The target was a response regulator from Pseudomonas.

Target sequence: MGAGPAVLHVLLVEDDSTLRLLACEAIEALGHRAHACESAEAAEQMLRANAFQVLLSDVGLGGRSGLELARQVRDEYSGMHLVLASGHAVDLTREGLGMARLLPKPYDLAQLSALLGELAK

Starting minibinder sequence: SERREARAAFQAVRDRLESSSIEEIAREISRIIVPRISRRSARRFEELARDIRQGRLPGPGANTEQGKRAALRRFLNGAEQLAELMIAKRFPNE

Folding the sequences together gives this model.
């Protein structure tokens, strides 16, 4: 009788091609949908063409930072969940991203699974 | 158990990762992971493995033997995590 878990459409932004593939495949294996990009610039194009429920972005992108991208999404795409992956501490409140979640790197697929399960409720 | 069998299979590949050919290692990773994931995911996995073998990934040294093995090590570790996730969801009592 209960409703099945919601399917999230995730925009994954990660510039390492191996990590990008593995996270994308894990998201889809968990029953969600993923579009993966290598840069904030590519993510902006995807956002204009598609609707997403979650941004999962690495903070340390090669060009424009994931923090700048997340602030843009905060401002232009209300209702999207924001997740930032970082290998070092980030004060999200000071960055204007107090509504976002931090995913410490390195993260494993169990952490990703738990995060998405929380967001899909 | 399924988890122990998968773990042993990945460990056997890991033990040979530095000494076997890149093509053989990529094939062995595929043999373990492909049955556990969707057909679309398996195709993407094979495409990445092909790109690694051909040195087509971005970054310095990607077309060197050392760079290809480093990429395969990352690939092996990720495939193992994905397999464990899929096994845990399918066989939660293991």
């Amino acid at each position: 009788m209960g409703a099945g878990p919601a399917v999230l459409h995730v925009l994954l932004v990660e510039d390492d091609s191996t990590l990008r593939l593995l996270a994308c495949e894990a998201i889809e294996a968990l029953g969600h949908r993923a579009h993966a990009c290598e840069s904030a610039e590519a993510a902006e194009q995807m956002l204009r063409a598609n609707a997403f429920q979650v941004l999962l972005s690495d903070v340390g992108l090669g060009g424009r930072s994931g923090l700048e991208l997340a602030r843009q999404v905060r401002d232009e795409y209300s209702g999207m969940h924001l997740v930032l992956a970082s290998g070092h501490a980030v004060d999200l409140t000071r960055e204007g991203l107090g509504m976002a979640r931090l995913l410490p790197k390195p993260y494993d697929l169990a952490q990703l699974s738990a995060l998405l399960g929380e967001l899909a409720k | 158990s399924e988890r122990r069998e998968a773990r042993a299979a990945f460990q056997a590949v890991r033990d040979r990762l530095e000494s076997s050919s890149i093509e053989e290692i990529a094939r062995e990773i595929s043999r373990i992971i492909v049955p556990r994931i969707s057909r679309r995911s398996a195709r993407r996995f094979e495409e990445l493995a092909r790109d690694i073998r051909q040195g087509r990934l971005p970054g310095p040294g990607a077309n060197t033997e050392q760079g290809k093995r480093a990429a395969l090590r990352r690939f092996l570790n990720g495939a193992e995590q994905l397999a464990e996730l899929m096994i845990a969801k399918r066989f939660p009592n293991e």

All structures and binding effects described here were computed, and would need confirmation by experiment.

The first step applied R44->L + L48->I to the starting design, the initial template. In the binder's third helix, R44 formed a salt bridge with target E25 and lay against target L21, while L48 rested on target T18 and L21. In terms of predicted binding, the pair made the binder far inferior to the template. No reliable bound arrangement emerged. Leucine could not replace arginine's charge, a plausible cause, although the branched isoleucine may also have fitted poorly.

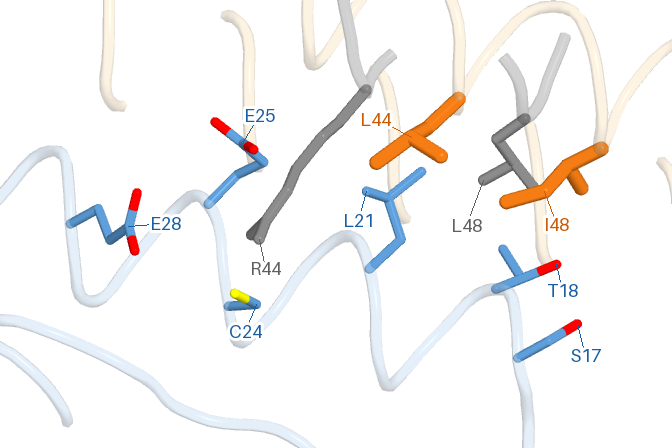
R44->L + L48->I near target T18, L21 and E25, with old side chains gray, new ones orange and target residues blue. Only one of the repeated predictions is pictured each time, with dashes for its possible hydrogen bonds; a bond that most other predictions lack is treated as absent in the text.

Next came S41->Q + F45->L + L57->Y + F75->Q. S41 hydrogen-bonded to target E25, and the other three grazed target S17, T18 or L21. With these mutations, the binder was expected to bind far less avidly. Its placement became uncertain, perhaps because glutamine was too long to reproduce serine's hydrogen bond, or because the phenylalanines had supported the fold.

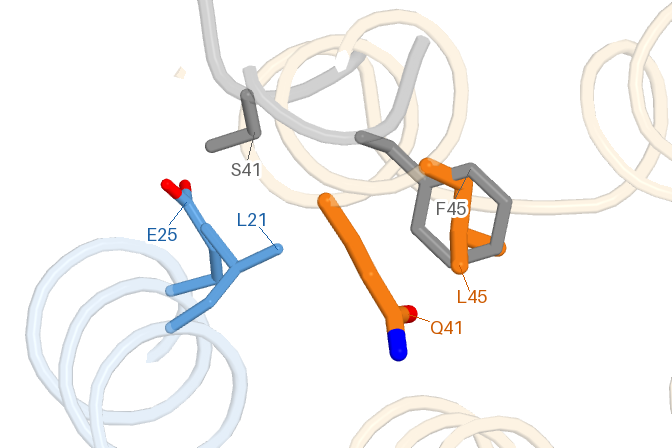
S41->Q + F45->L, laid onto the template's pose, beside target L21 and E25.

F75->L + G78->L + A79->M + K89->M changed fourth-helix residues that lightly touched target T18, L22 or L30. The computed consequence was that binding worsened. No dependable complex was obtained. Large side chains in place of glycine and alanine may have crowded target L22.

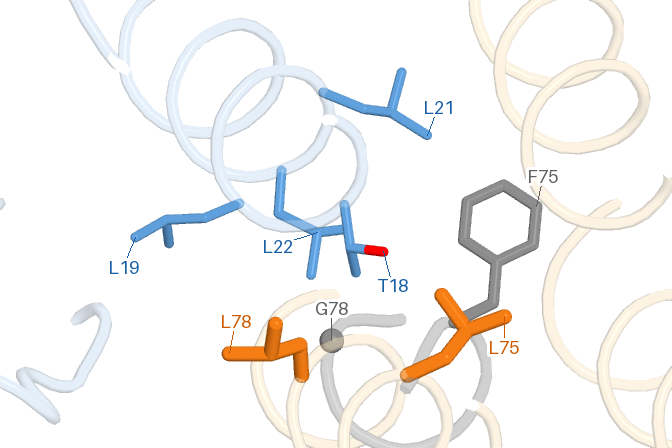
G78->L + F75->L near target T18, L19, L21 and L22.

In S20->A + V34->A + R50->E + R74->D, only R74, in the fourth helix, had reached the target, brushing its D16, T18 and L22. Placed in the template, the set seemed favorable to predicted binding, and this variant became the new template. None of the new residues made steady contact with the target, so the contacts did not explain the gain.

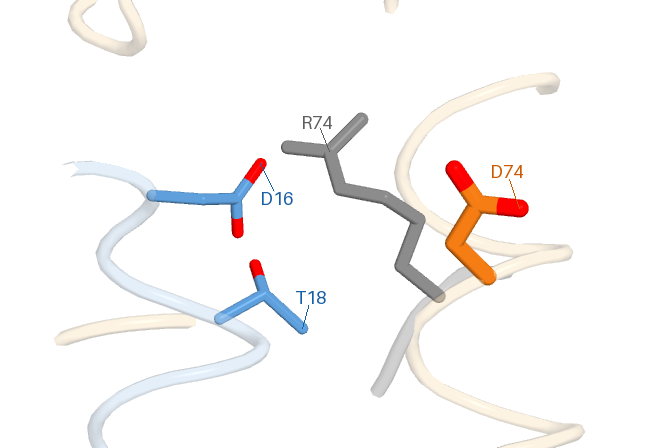
R74->D near target D16 and T18.

A70->K + N77->R + Q81->E + L85->Y followed, all in the fourth helix. A70 and N77 had no steady partners. Q81 lay against target D108 and L109 and hydrogen-bonded to the latter's backbone, while L85 rested on target A26 and L30. The variant was modelled as much the stronger binder and took over as template.

Y85 spanned target A29, L30 and L109, and E81 kept the backbone bond despite the like charge of target D108. K70 brushed target D16, and R77 target P106 and Y107. Elsewhere, binder P58 settled on target S17, and binder D74 on target L19 near the acidic D16, while binder S41 and L82 lost some packing. Tyrosine's broad ring plausibly covered the hydrophobic patch better, but no mutation could be credited alone.

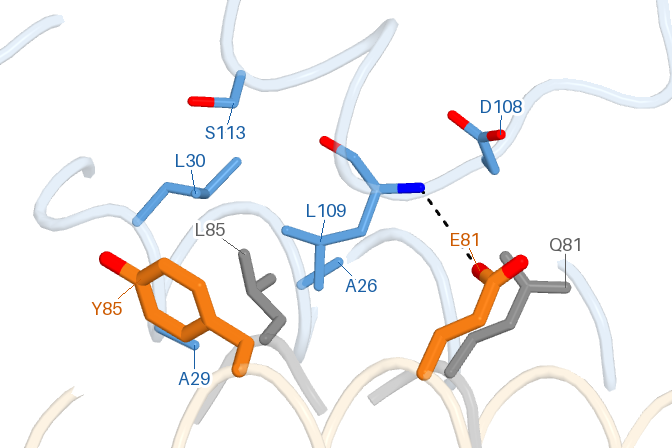
L85->Y + Q81->E among target A29, L30, D108 and L109.

R40->P + R44->Q + Y85->L + K89->A altered that tyrosine and the arginine paired with target E25. R40 had only skimmed target E25 and E28, and K89 target A29. As a partner for the target, the result was predicted to be far inferior to the template. It found no convincing position, probably reflecting the loss of both salt bridge and ring, with proline possibly disturbing the third helix.

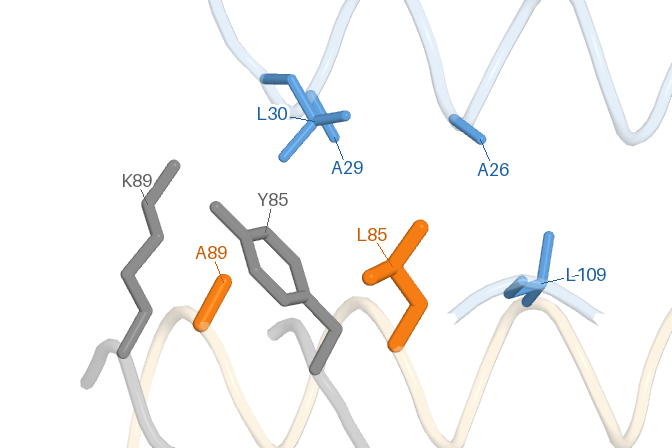
Y85->L + K89->A near target A26, A29, L30 and L109.

The next step was R44->F + D74->V + R77->D + G78->V. R44 bridged to target E25, D74 lay on target L19, and R77 and G78 had glancing contacts, the latter with target L22. With this set, the model suggested far less avid binding. The complex was poorly defined. Phenylalanine offered no charge to pair with, and valine may have needed room that glycine had not.

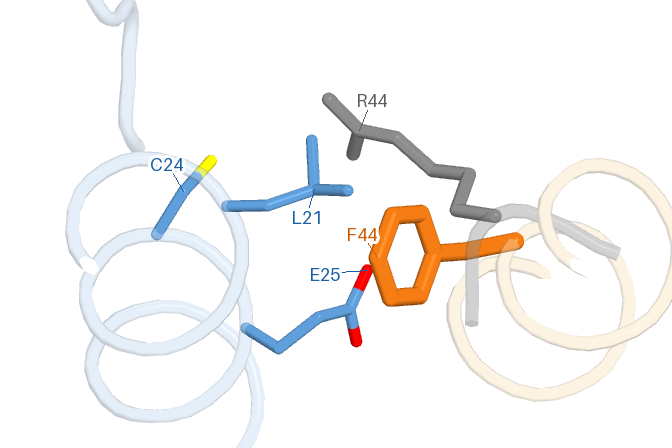
R44->F beside target L21, C24 and E25.

R40->S + P58->L + F75->I + K89->H replaced the loop proline resting on target S17, along with three residues in marginal contact. In consequence, predicted binding worsened sharply. No new contacts could be trusted. Proline's rigidity may have held the loop in shape, though the other mutations could equally have mattered.

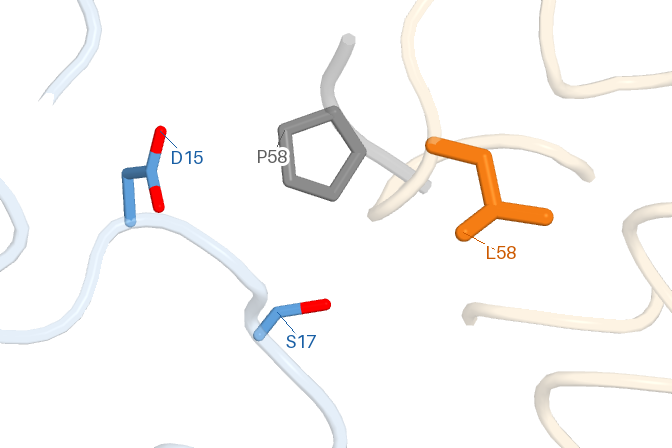
P58->L, laid onto the template's pose, near target D15 and S17.

S41->A + R44->M + L48->V + K89->P involved both polar partners of target E25, the leucine on target T18 and L21, and the lysine near target A29. In the template, these seemed highly unfavorable to computed binding. The binder had no clear placement. Methionine kept much of arginine's length, but neither it nor alanine could satisfy the carboxylate, and proline may have distorted the fourth helix.

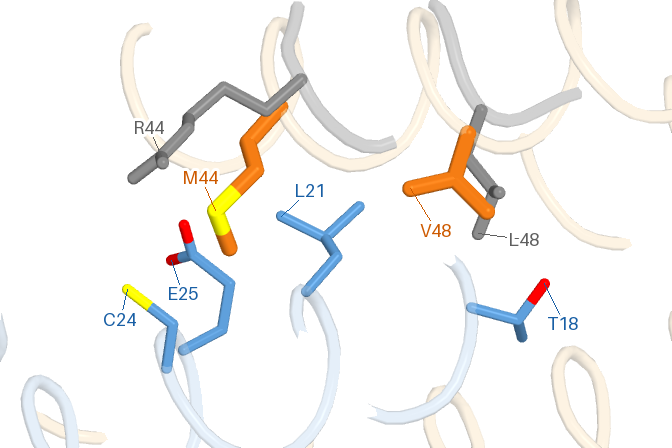
R44->M + L48->V, laid onto the template's pose, near target T18, L21 and E25.

S41->L + R44->Q + F45->Y + D74->M again changed the polar partners of target E25. F45 was by now nestled against target L21, L22 and E25, and D74 against target L19. The resulting variant was predicted to be by far the weaker binder, with no settled interface. Neutral glutamine was presumably a poor substitute for arginine, especially with the serine hydroxyl gone too.

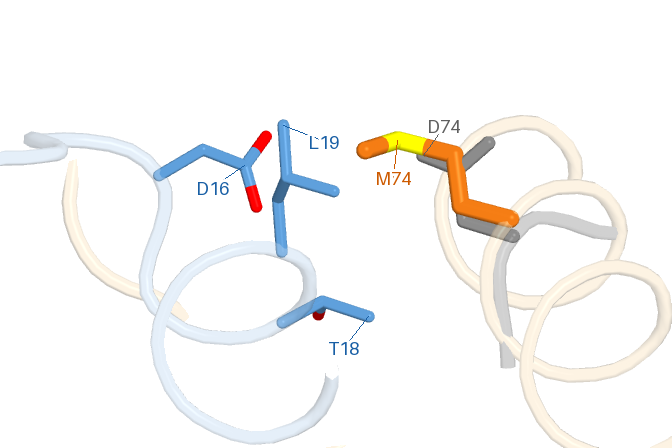
D74->M near target D16, T18 and L19.

D74->E + L82->Q lengthened the acid near target D16 and replaced a leucine that lightly met target E25, A29 and L109. For binding, the pair was expected to leave the design far inferior to the template. Its position was unresolved. Glutamine may have been too polar for a largely hydrophobic site, or glutamate may have increased repulsion from target D16.

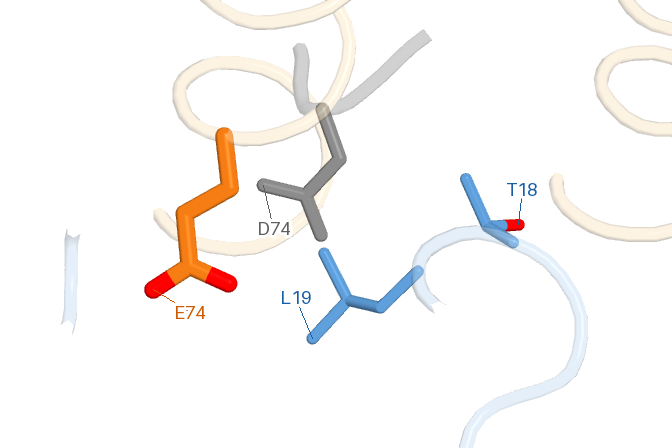
D74->E near target T18 and L19.

Then came F45->L + K68->Q + D74->K + F75->L. F45 covered target L21, L22 and E25, K68 had no steady partner, D74 sat by target D16 and L19, and F75 grazed target T18 and L22. With these mutations, the binder was predicted to bind much less avidly.

Yet K74 formed a salt bridge with target D16, L75 fitted against target T18 and L22, and binder L57 replaced P58 on target S17. L45 retained only target L21. Losing the ring at binder position 45 may have outweighed the gains, so an attractive new charge pair was no guarantee of a better design.

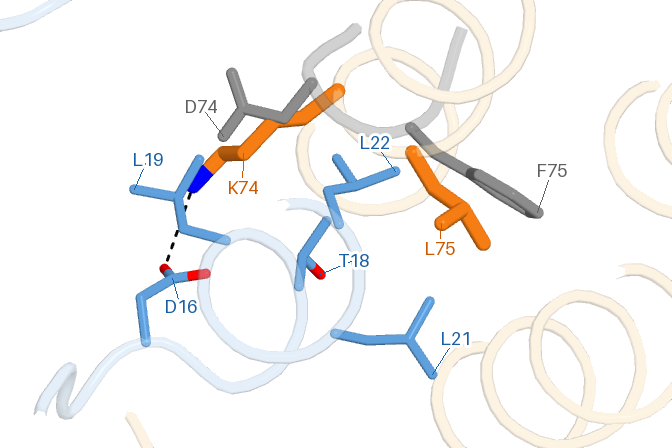
D74->K + F75->L near target D16, T18, L19 and L22.

R44->Y + K70->R + R77->I + L82->Y exchanged the arginine on target L21 and E25, plus three fourth-helix residues in light contact. The computed effect was that binding worsened greatly. No credible complex formed in the model. Tyrosine could not supply the salt bridge at binder position 44 and may have been too bulky at 82.

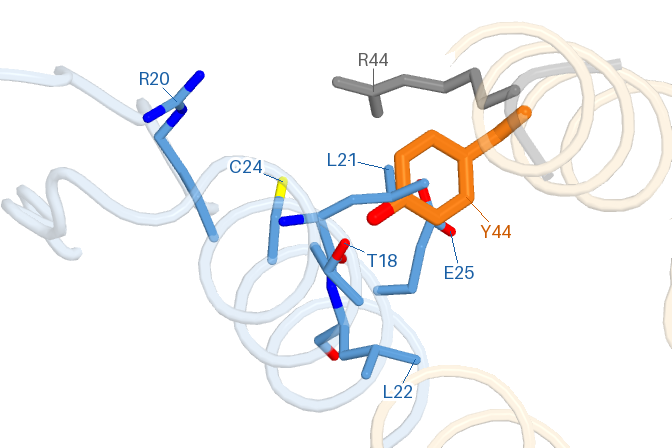
R44->Y, laid onto the template's pose, near target L21, C24 and E25.

R44->Y + F45->K + P58->W + K89->Y changed two neighbors on target L21 and E25, the proline on target S17 and the lysine skimming target A29. Introduced into the template, they appeared very unfavorable to predicted binding. The bound geometry was uncertain. A positive charge at binder position 45 apparently could not stand in for the arginine, and it cost a hydrophobic ring.

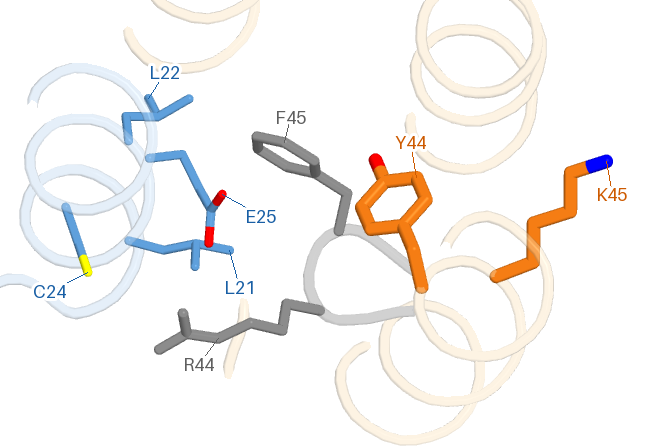
R44->Y + F45->K, laid onto the template's pose, near target L21, L22 and E25.

R3->L + M86->H paired a first-helix residue lacking steady target contact with a fourth-helix methionine that just reached target A29. This variant was computed to be the stronger binder and became the template. L3 made no steady contact and H86 still only brushed target A29, but binder L82 regained its packing on target E25 and A26. A subtle reseating of the helix may have helped, though neither mutation was tested alone.

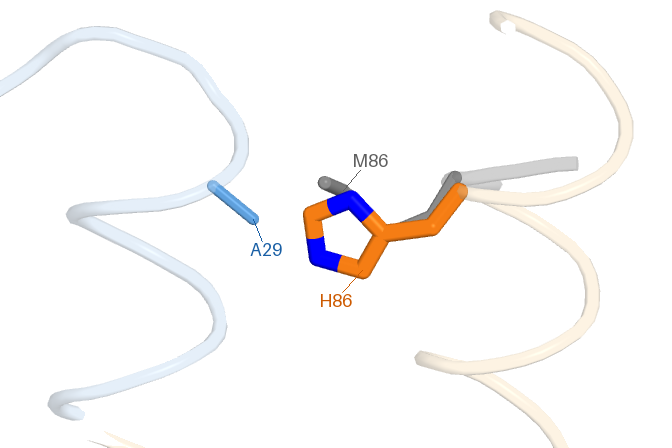
M86->H beside target A29.

R40->K + D74->W replaced an arginine that now formed a salt bridge with target E28, and the aspartate near target D16 and L19. For this pair, predicted binding was lower. K40 had no steady contact, while W74 lay against target L19 and P106. The added packing presumably failed to repay the lost salt bridge.

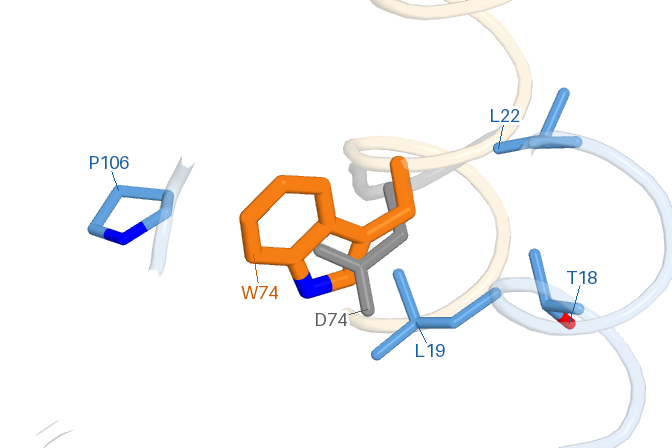
D74->W near target T18, L19, L22 and P106.

The best design overall carried R3->L + S20->A + V34->A + R50->E + A70->K + R74->D + N77->R + Q81->E + L85->Y + M86->H. It was predicted to bind far better than the start, through a confidently modelled interface.

Final sequence: SELREARAAFQAVRDRLESASIEEIAREISRIIAPRISRRSARRFEELAEDIRQGRLPGPGANTEQGKRKALRDFLRGAEELAEYHIAKRFPNE

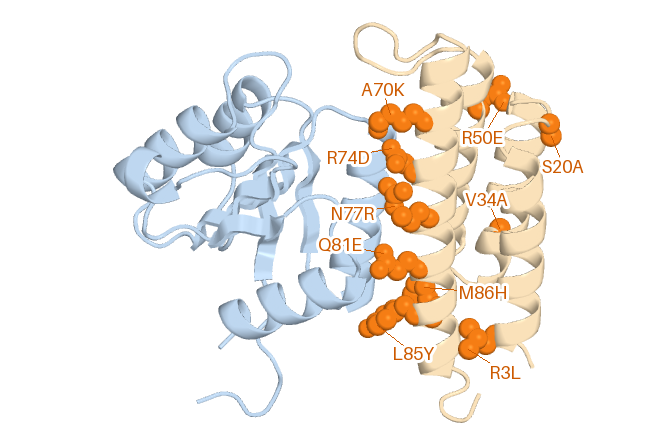
The whole final complex, with the target pale blue, the binder pale orange and side chains that differ from the start as orange spheres.

The predictions favored a binder that met this target with two helices. On the binder's third helix, they favored arginines at 40 and 44 facing target E28 and E25, a small hydrogen-bonding serine at 41, and hydrophobic F45 and L48 over target T18, L21 and L22. On the fourth, they favored E81 bonding to the backbone of target L109, L82 against target E25 and A26, and aromatic Y85 across target A29, L30 and L109. Binder P58 and D74 completed the interface on target S17 and L19, and no variant replacing that aspartate did better, despite the nearby like charge.

Because mutations always came in groups, these preferences remained inferences. The predictions argued most consistently against removing the charge at binder position 44, and also against replacing the phenylalanines at 45 and 75, enlarging G78, or putting proline into the contacting helices.